The target is a cytochrome P450 from rosids.

Target sequence: MSCLLHLSTKLLKRHSWRIEAIIVGGTDTTTVTISWALSLLLNHRDVLKKAQNELDTFVGKDRLVEESDIKNLVYLQAIIKETTRLYPAAPLSVPHESVEDCITGGYFIPAGTRLLVNISKLQRDPKVWSDPDEFRPERFLTTQKHMDVRGQNFEFIPFGSGRRVCPGISFALQVLQLNLATLLQSFEITTLFDEPVDMREGAGLTNLKATPLNVVFTPRLPPHLYE

Starting binder sequence: PPITLEEFLEEFERIIERLEEAARNGSKEEFRETARELMALVKRYAEQTGNEVFYAFYGQITIMYLLARATGNTSGYISFAREVLRYIRENLQ

This is the structural model for those sequences.
Amino acid sequence: MSCLLHLSTKLLKRHSWRIEAIIVGGTDTTTVTISWALSLLLNHRDVLKKAQNELDTFVGKDRLVEESDIKNLVYLQAIIKETTRLYPAAPLSVPHESVEDCITGGYFIPAGTRLLVNISKLQRDPKVWSDPDEFRPERFLTTQKHMDVRGQNFEFIPFGSGRRVCPGISFALQVLQLNLATLLQSFEITTLFDEPVDMREGAGLTNLKATPLNVVFTPRLPPHLYE
Amino acid sequence: PPITLEEFLEEFERIIERLEEAARNGSKEEFRETARELMALVKRYAEQTGNEVFYAFYGQITIMYLLARATGNTSGYISFAREVLRYIRENLQ
């Protein structure tokens, strides 16, 4: 048996190129957000295919996606925005304590007051968002094109806003975009039994899925790119 | 020649120690070469034993390598590799 024949037989029969993975969110917002993004894409295969077509168009299949490619991946970026709108990793903002007495909205607020923002509710307000519970990345290509994860619009603050916005937001966004792009370029992604993904949210301050995501990764690229 | 589970685990840990050193030194090329050695070790042991668990670890280590290569997150890769080693030591003896 030649090495070529052995490799072909192994790929077809052993599922060595099929990787069953359980994706568990820790306290890392990037991993939590990737878990939600993959779950949404598995329930919206047309969106998944469209994202993969974008990668195939701007990057191709003969090299791995790089950071310099991200600017061309506007649909991928819209997927990430829509994911963080629907499933923010910290759906209640971290406690903020006022530094000084102030008046806002006509209310006196003493120094030391703790404020929590319900980001999940804010980002689903039907007065702002058409069909607020739908996963529709196209909204960030059209009506909400101006919106950005950095909290410059009070309607969309997945990482908070003002002085308390996450200081590592640019790096976190870069890591998130590149991780998702790499996974979608490198693998066909499926569920074990073609079942819908359970989208229930767990309890706690970090917005974990109630059930871990269980996926199958099948290589999409030439074999040498995985070695 | 075939290697024992003990020899596999010793080599696995030696490679992790080299990954840690390459990361401390900031040597991207050494880190990548060493990570490929880890993937090759796990692949070879999976092929030697025919054990689906080691094929699964090879796949997971490969995914984590691609992510680390793309993002520069060497500490995440090393942490994952140490979790795999711990799992094998605790559950597959």

All structures and binding effects described here are model predictions, and experiments might show something different.

## Design 1: E47Q

E47, in the binder's second helix, makes no steady contact with the target. Swap in E47Q and the binder is predicted to end up binding much like the starting design.

Q57 aside, the glutamine keeps the size of the glutamate while dropping its charge, and it too finds no lasting partner. Elsewhere, binder Y55 loses its hydrogen bond to target R14, which suggests that this bond contributes little. The starting sequence remains the working design, the one against which each new design is compared.

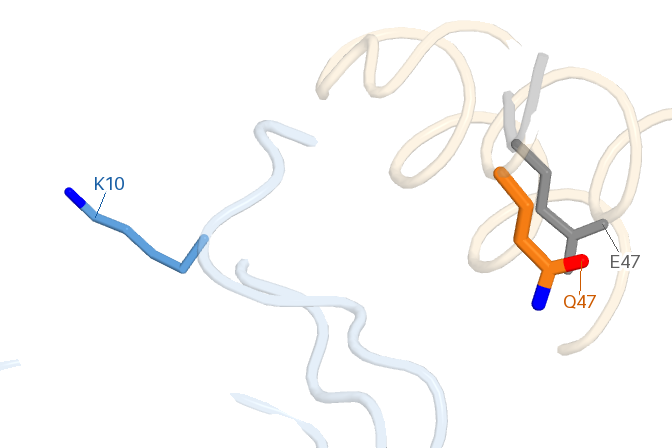
The E47Q swap near target K10, with the old side chain in gray, the new one in orange and target residues in blue. The close-ups each come from a single predicted structure, whose polar contacts are dashed; the description keeps to bonds found in a majority of the models.

## Design 2: Y55F and I63L

Both swaps fall in the third helix. Y55 lies against target R14 and hydrogen-bonds to it, while I63 rests on a hydrophobic patch formed by target I19, F187 and F217. Introducing Y55F and I63L is predicted to lower binding to the target.

The variant cannot be placed reliably, so its contacts are unknown. Phenylalanine lacks the tyrosine hydroxyl, and leucine branches farther from the backbone than isoleucine. Since the Y55 hydrogen bond disappears at little cost in design 1, a poorer fit at position 63 is plausible, but the two swaps are not separated. Neither is kept.

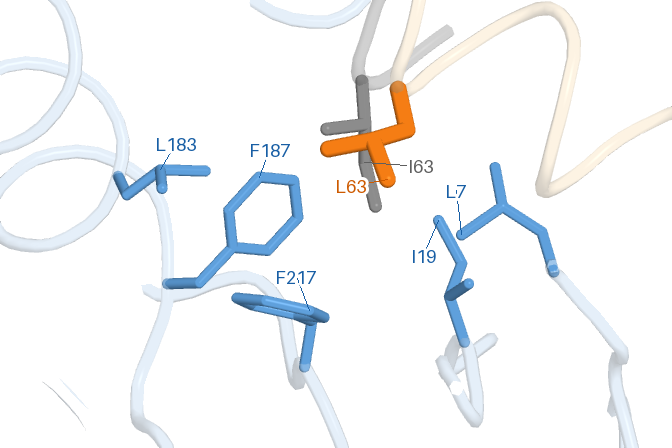
The I63L swap among target L7, I19, L183, F187 and F217.

## Design 3: R69M

R69, toward the end of the third helix, leans against target L64. Carrying R69M, the modelled complex appears far less stable than that of the working design.

No dependable binding arrangement emerges. Methionine could in principle supply the same nonpolar contact as the arginine's stem, so the loss probably concerns the charged tip. The target loop that holds L64 also carries the acidic E66, which may favor a positive neighbor. R69 stays.

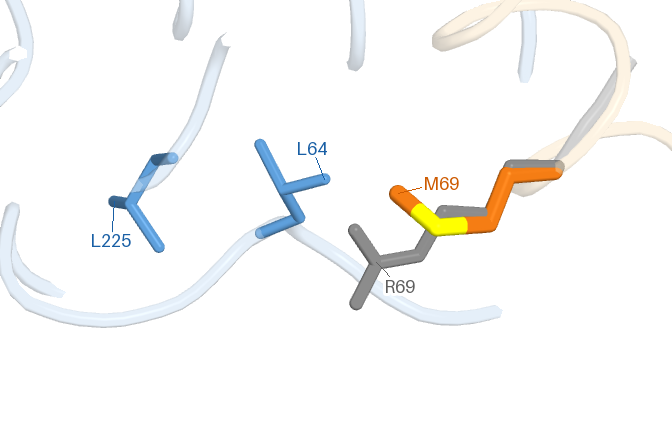
The R69M swap laid onto the earlier design's pose, beside target L64 and L225.

## Design 4: E47L and L67A

E47 has no regular partner on the target, whereas L67, in the third helix, sits against N179, T182 and L183 of a target helix. Swap in E47L and L67A and the result is expected to be a much weaker binder.

The binder's position on the target becomes uncertain. Alanine is too short to cover the surface that leucine occupies, making L67A the likelier cause, although a new hydrophobic residue at position 47 could also contribute. Both swaps are dropped.

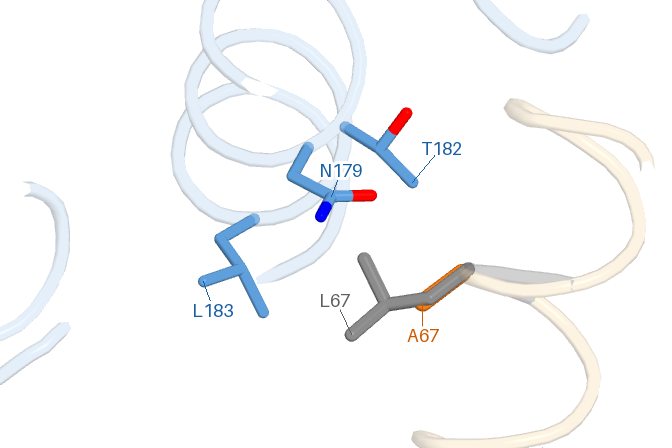
The L67A swap laid onto the earlier design's pose, facing target N179, T182 and L183.

## Design 5: K43W and L67N

K43, in the second helix, only grazes target E227, and L67 again starts from its seat on target N179, T182 and L183. Introducing K43W and L67N is predicted to lower binding sharply.

Here too the complex has no trustworthy arrangement. Asparagine is close to leucine in size, but its polar amide is costly to bury without well-placed hydrogen-bond partners. Together with design 4, this suggests that position 67 needs nonpolar bulk. The inference is tentative, because K43W also removes a charge and adds a large ring. The working design is unchanged.

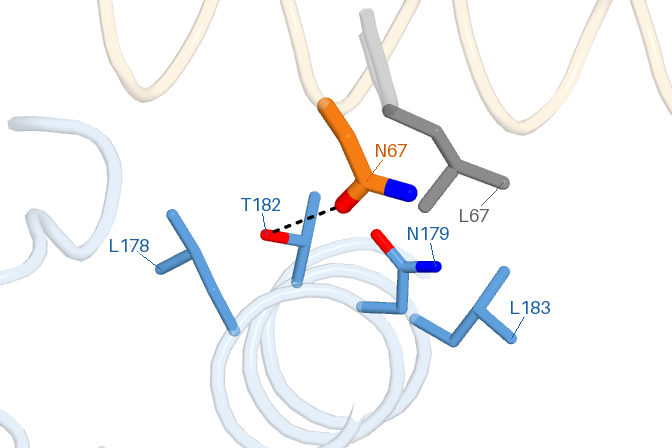
The L67N swap beside target L178, N179, T182 and L183.

## Design 6: Q60Y

Q60, in the middle of the third helix, makes only glancing contact with target I19 and E20. Carrying Q60Y, the complex appears more stable in the prediction than that of the working design.

The tyrosine lies against target L5, H6, I19 and A21 and hydrogen-bonds to the backbone of L7 and E20. Binder L66 also gains contact with target L64, while binder Y55 loses both its packing and its hydrogen bond with target R14. The ring probably fills space that glutamine leaves open between the target's N-terminal loop and the adjacent strand, combining nonpolar cover with polar anchoring. This becomes the working design.

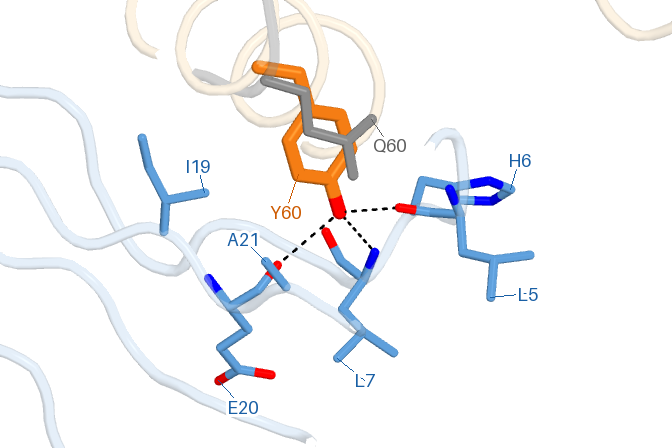
The Q60Y swap among target L5, H6, L7, I19, E20 and A21.

## Design 7: Y58H

Y58, also in the third helix, brushes target Y226. Swap in Y58H and the binder ends up a stronger one, according to the prediction.

The histidine has no steady target contact, and binder Y60 loses its packing against target L5 and H6, so the contacts do not explain the gain. A smaller, more polar ring may simply suit the edge of the interface. Y58H joins Q60Y in the working design.

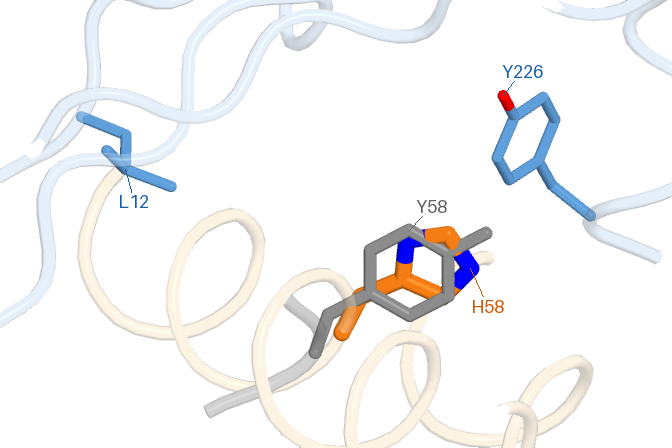
The Y58H swap near target L12 and Y226.

## Design 8: R36L

R36, in the second helix, lies along E227, the last residue of the target sequence. Introducing R36L is expected to lower binding to the target severely.

The variant settles into no reliable position. Leucine is shorter than arginine, uncharged and unable to hydrogen-bond through its side chain, so it is probably a poor partner for this acidic chain end. R36 is retained.

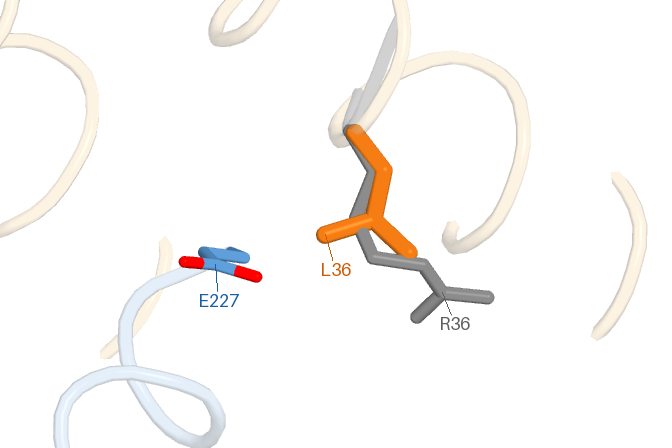
The R36L swap laid onto the earlier design's pose, next to target E227.

## Design 9: M39K

M39, about a helical turn from R36, also rests against target E227. Carrying M39K, the modelled complex appears about as stable as that of the working design.

The lysine hydrogen-bonds to the backbone of target Y226, and binder T71 makes contact with target L178. Both methionine and lysine are long and flexible, and the new polar bond may just offset the packing given up. With no clear advantage, the swap is not carried forward.

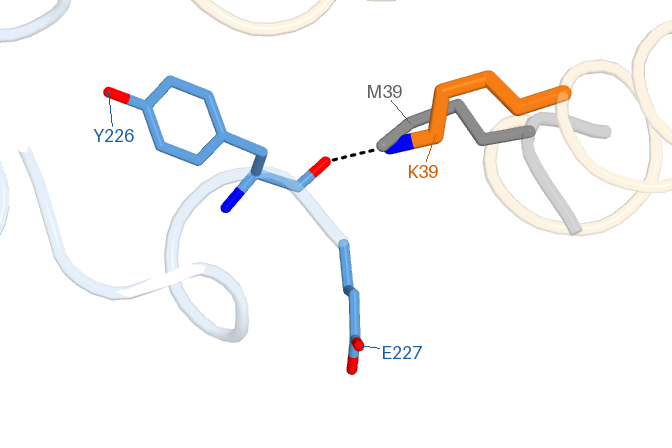
The M39K swap beside target Y226 and E227.

## Design 10: E52F

E52, at the start of the third helix, makes light contact with target L11. Swap in E52F and the prediction is for a far weaker binder.

No credible placement is found, and so slight an original contact hardly accounts for the loss. The target loop around L11 is rich in basic residues, including K10, K13 and R14, so the glutamate may provide a longer-range attraction that phenylalanine cannot. E52 stays.

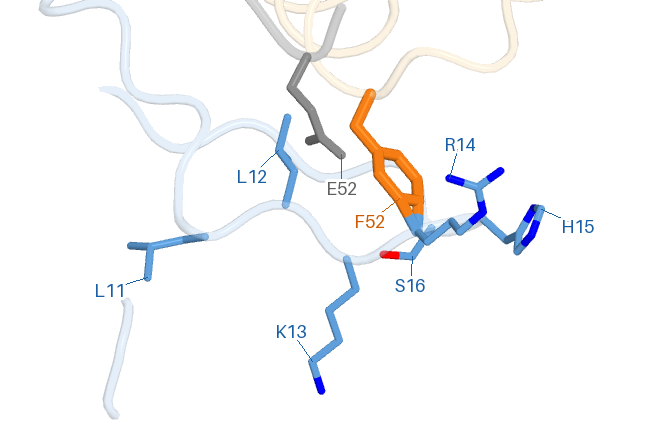
The E52F swap beside target L11, L12, K13, R14, H15 and S16.

## Design 11: I63E

In the working design, I63 nestles among target L5, I19, F187 and F217. Introducing I63E is predicted to lower binding greatly.

The variant lacks a well-defined binding mode. A carboxylate in this hydrophobic patch would have to shed its water with no positive partner to compensate. Along with design 2, the result suggests that the site requires a nonpolar side chain and may be particular about its shape. The swap is discarded.

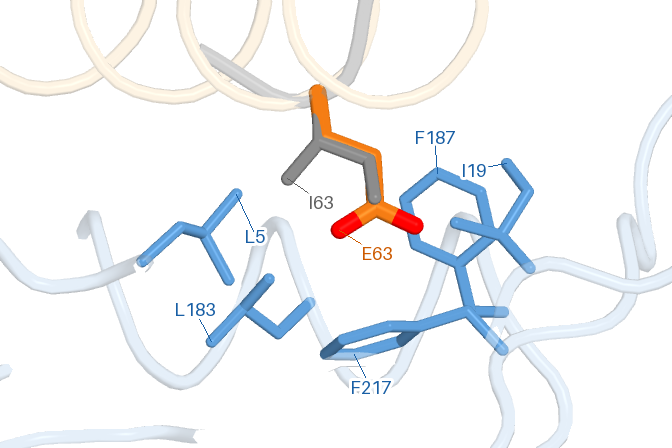
The I63E swap laid onto the earlier design's pose, among target L5, I19, L183, F187 and F217.

## Design 12: E52Q

This design returns to E52 and its light contact with target L11. Carrying E52Q, the predicted complex appears much less stable than that of the working design.

The binder shifts on the target, and the glutamine only skims target L12 and K13. Because glutamine nearly matches glutamate in shape, bulk alone cannot explain the losses at this position. What E52Q and E52F share is removal of the negative charge, which supports an electrostatic role even though no salt bridge is seen. The working design keeps E52.

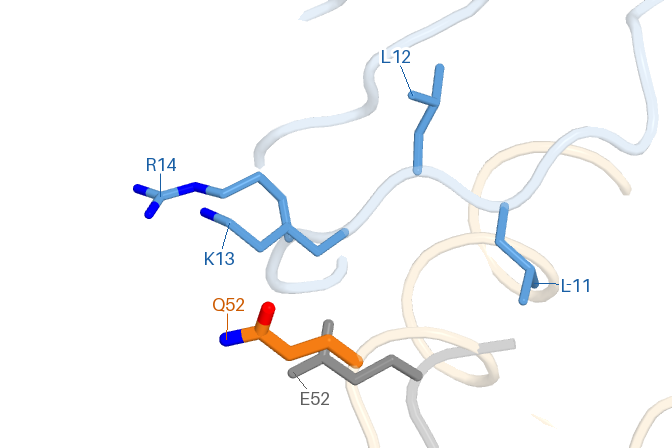
The E52Q swap beside target L11, L12, K13 and R14.

## Design 13: F57Q and Y65F

F57 and Y65 both belong to the third helix, and neither has a persistent contact with the target. Swap in F57Q and Y65F and the binder is predicted to end up stronger.

Q57 lightly meets target L7 and S8, while F65 still has no steady partner. The clearer changes occur elsewhere: binder R36 gains a hydrogen bond to the backbone of target E227, and binder R69 forms a salt bridge with target E66. The swaps may act indirectly, by adjusting how the helices sit, and neither can be credited alone. Both enter the working design.

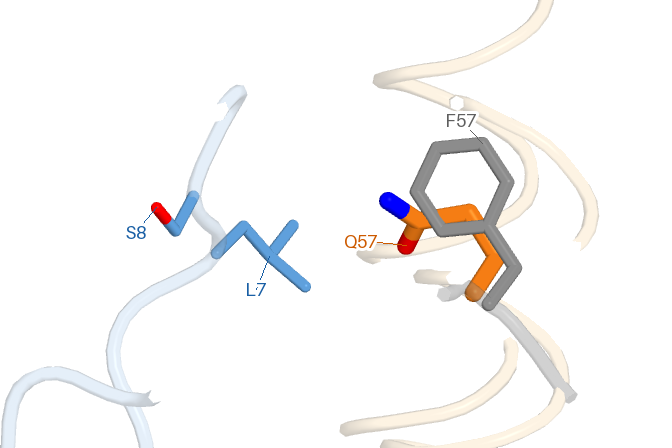
The F57Q swap near target L7 and S8.

## Design 14: R36D

R36 now both lies against target E227 and hydrogen-bonds to its backbone. Introducing R36D is expected to lower binding by a wide margin.

The binder can no longer be positioned with confidence. Aspartate is short and brings a negative charge toward an already acidic residue. Since neutral leucine also fares badly here, repulsion is unlikely to be the whole explanation, and the arginine's reach, charge and hydrogen bonding probably matter in themselves. R36 is again retained.

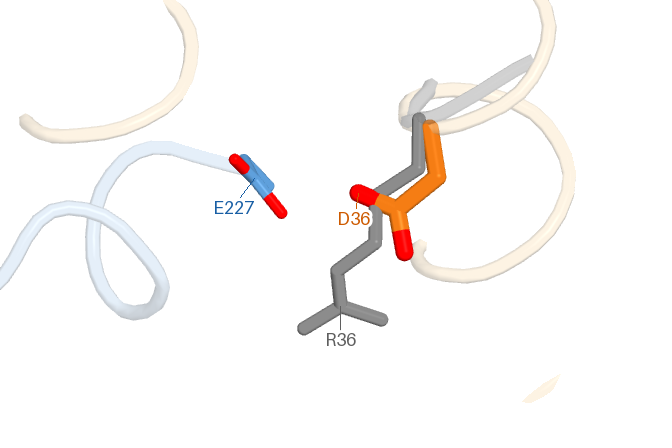
The R36D swap laid onto the earlier design's pose, next to target E227.

## Design 15: Q57R and E83M

Q57 sits at the fringe of target L7 and S8, and E83, in the fourth helix, just reaches target C3 and L7. Carrying Q57R and E83M, the modelled complex appears far less stable than that of the working design.

R57 grazes target T9, M83 has no lasting contact, and the salt bridge between binder R69 and target E66 is lost. Both swaps make the binder more positive near the target's basic N-terminal loop, which may disturb its seating, though their effects cannot be told apart. Neither is adopted.

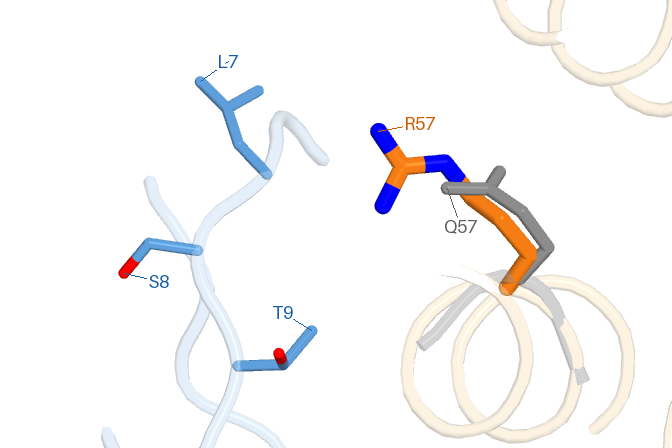
The Q57R swap near target L7, S8 and T9.

## Design 16: Y87F

Y87, in the fourth helix, rests on target L7. Swap in Y87F and the binder is expected to bind about as well as the working design.

The phenylalanine keeps the contact with L7, suggesting that the ring does the work and the hydroxyl is dispensable. The working design retains Y87.

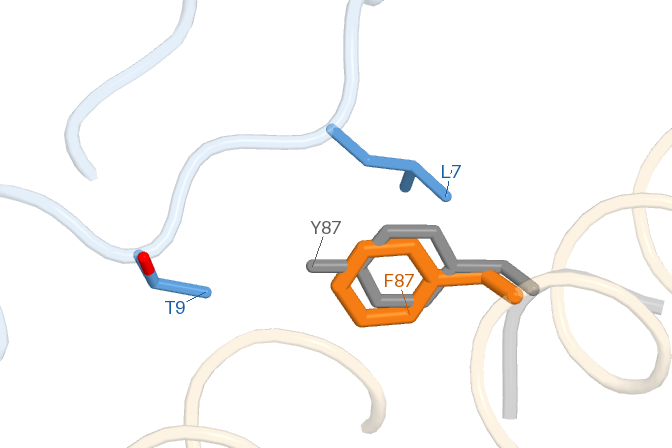
The Y87F swap beside target L7 and T9.

## Design 17: E83P

Here E83, with its marginal contacts to target C3 and L7, is changed alone. Introducing E83P is predicted to lower binding to the target.

The binder adopts a different pose, with the proline against target G25 and G26. Proline lacks the backbone hydrogen that a helix needs and may distort the fourth helix. Like E83M, it also removes a negative charge, so either effect could be involved. The swap is not kept.

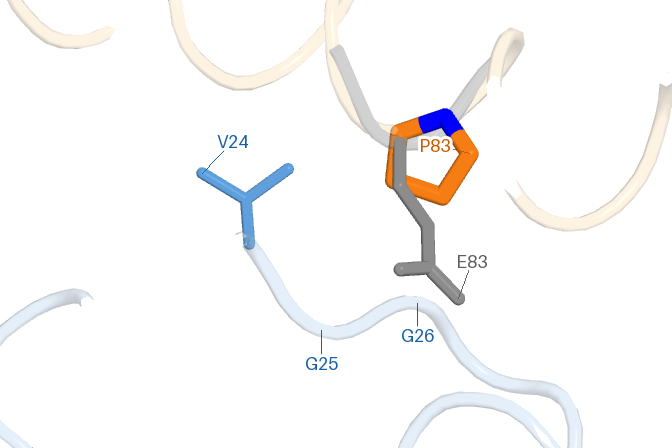
The E83P swap near target V24, G25 and G26, with the old binder laid onto the new pose.

## Design 18: E52F and Y60F

In the working design, E52 lies against target L11, while Y60 contacts target L7, S8 and I19 and hydrogen-bonds to the backbone of E20. Carrying E52F and Y60F, the complex appears far less stable in the prediction.

No reliable arrangement is obtained. Removing the tyrosine hydroxyl could cost the bond to E20, but E52F alone already causes a large loss, so this design says little about Y60F. Both swaps are left out.

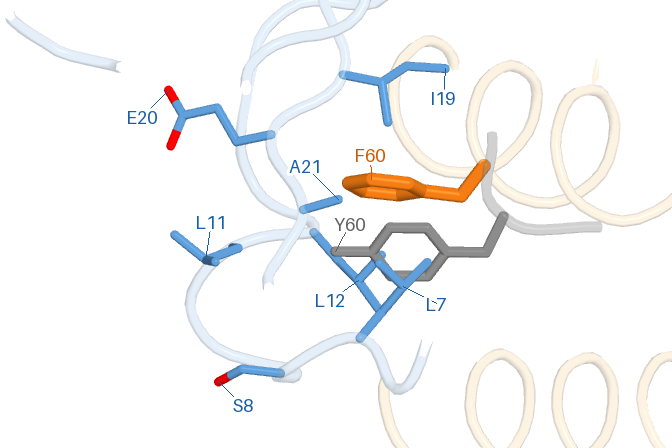
The Y60F swap among target L7, S8, L11, L12, I19, E20 and A21.

## The final design

The best design overall is design 13, which carries F57Q, Y58H, Q60Y and Y65F. It is predicted to bind far better than the starting sequence, and its interface is modelled with confidence.

Final binder sequence: PPITLEEFLEEFERIIERLEEAARNGSKEEFRETARELMALVKRYAEQTGNEVFYAQHGYITIMFLLARATGNTSGYISFAREVLRYIRENLQ

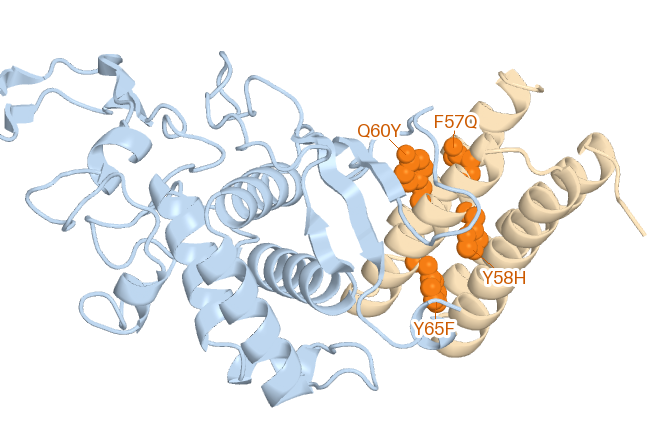
The final complex, with the target in pale blue, the binder in pale orange and the side chains that differ from the start as orange spheres.

## What the target wants from a binder

The predictions favor a largely nonpolar core on the binder's third helix. I63 covers target L5, I19, F187 and F217, L66 meets target L64, F187 and Y226, and L67 lies against target N179, T182 and L183. Beside them, tyrosine at position 60 is preferred to glutamine, offering both ring packing and a hydrogen bond to the target backbone. From the fourth helix, F80 and Y87 cover target L7, and either tyrosine or phenylalanine serves at position 87.

Around this core, the predictions favor complementary charges: arginine at 36 for target E227, arginine at 69 for target E66, and glutamate at 52 near the basic loop. Positions 39 and 47 tolerate lysine and glutamine, respectively. Histidine at 58 and the pairing of Q57 with F65 are favored for less evident reasons.

The changes to avoid are a negative charge at 63, loss of the charges at 36, 52 or 69, and proline at 83. On the less direct evidence of paired swaps, the predictions also disfavor small or polar side chains at 67 and added positive charge facing the target's N-terminal loop.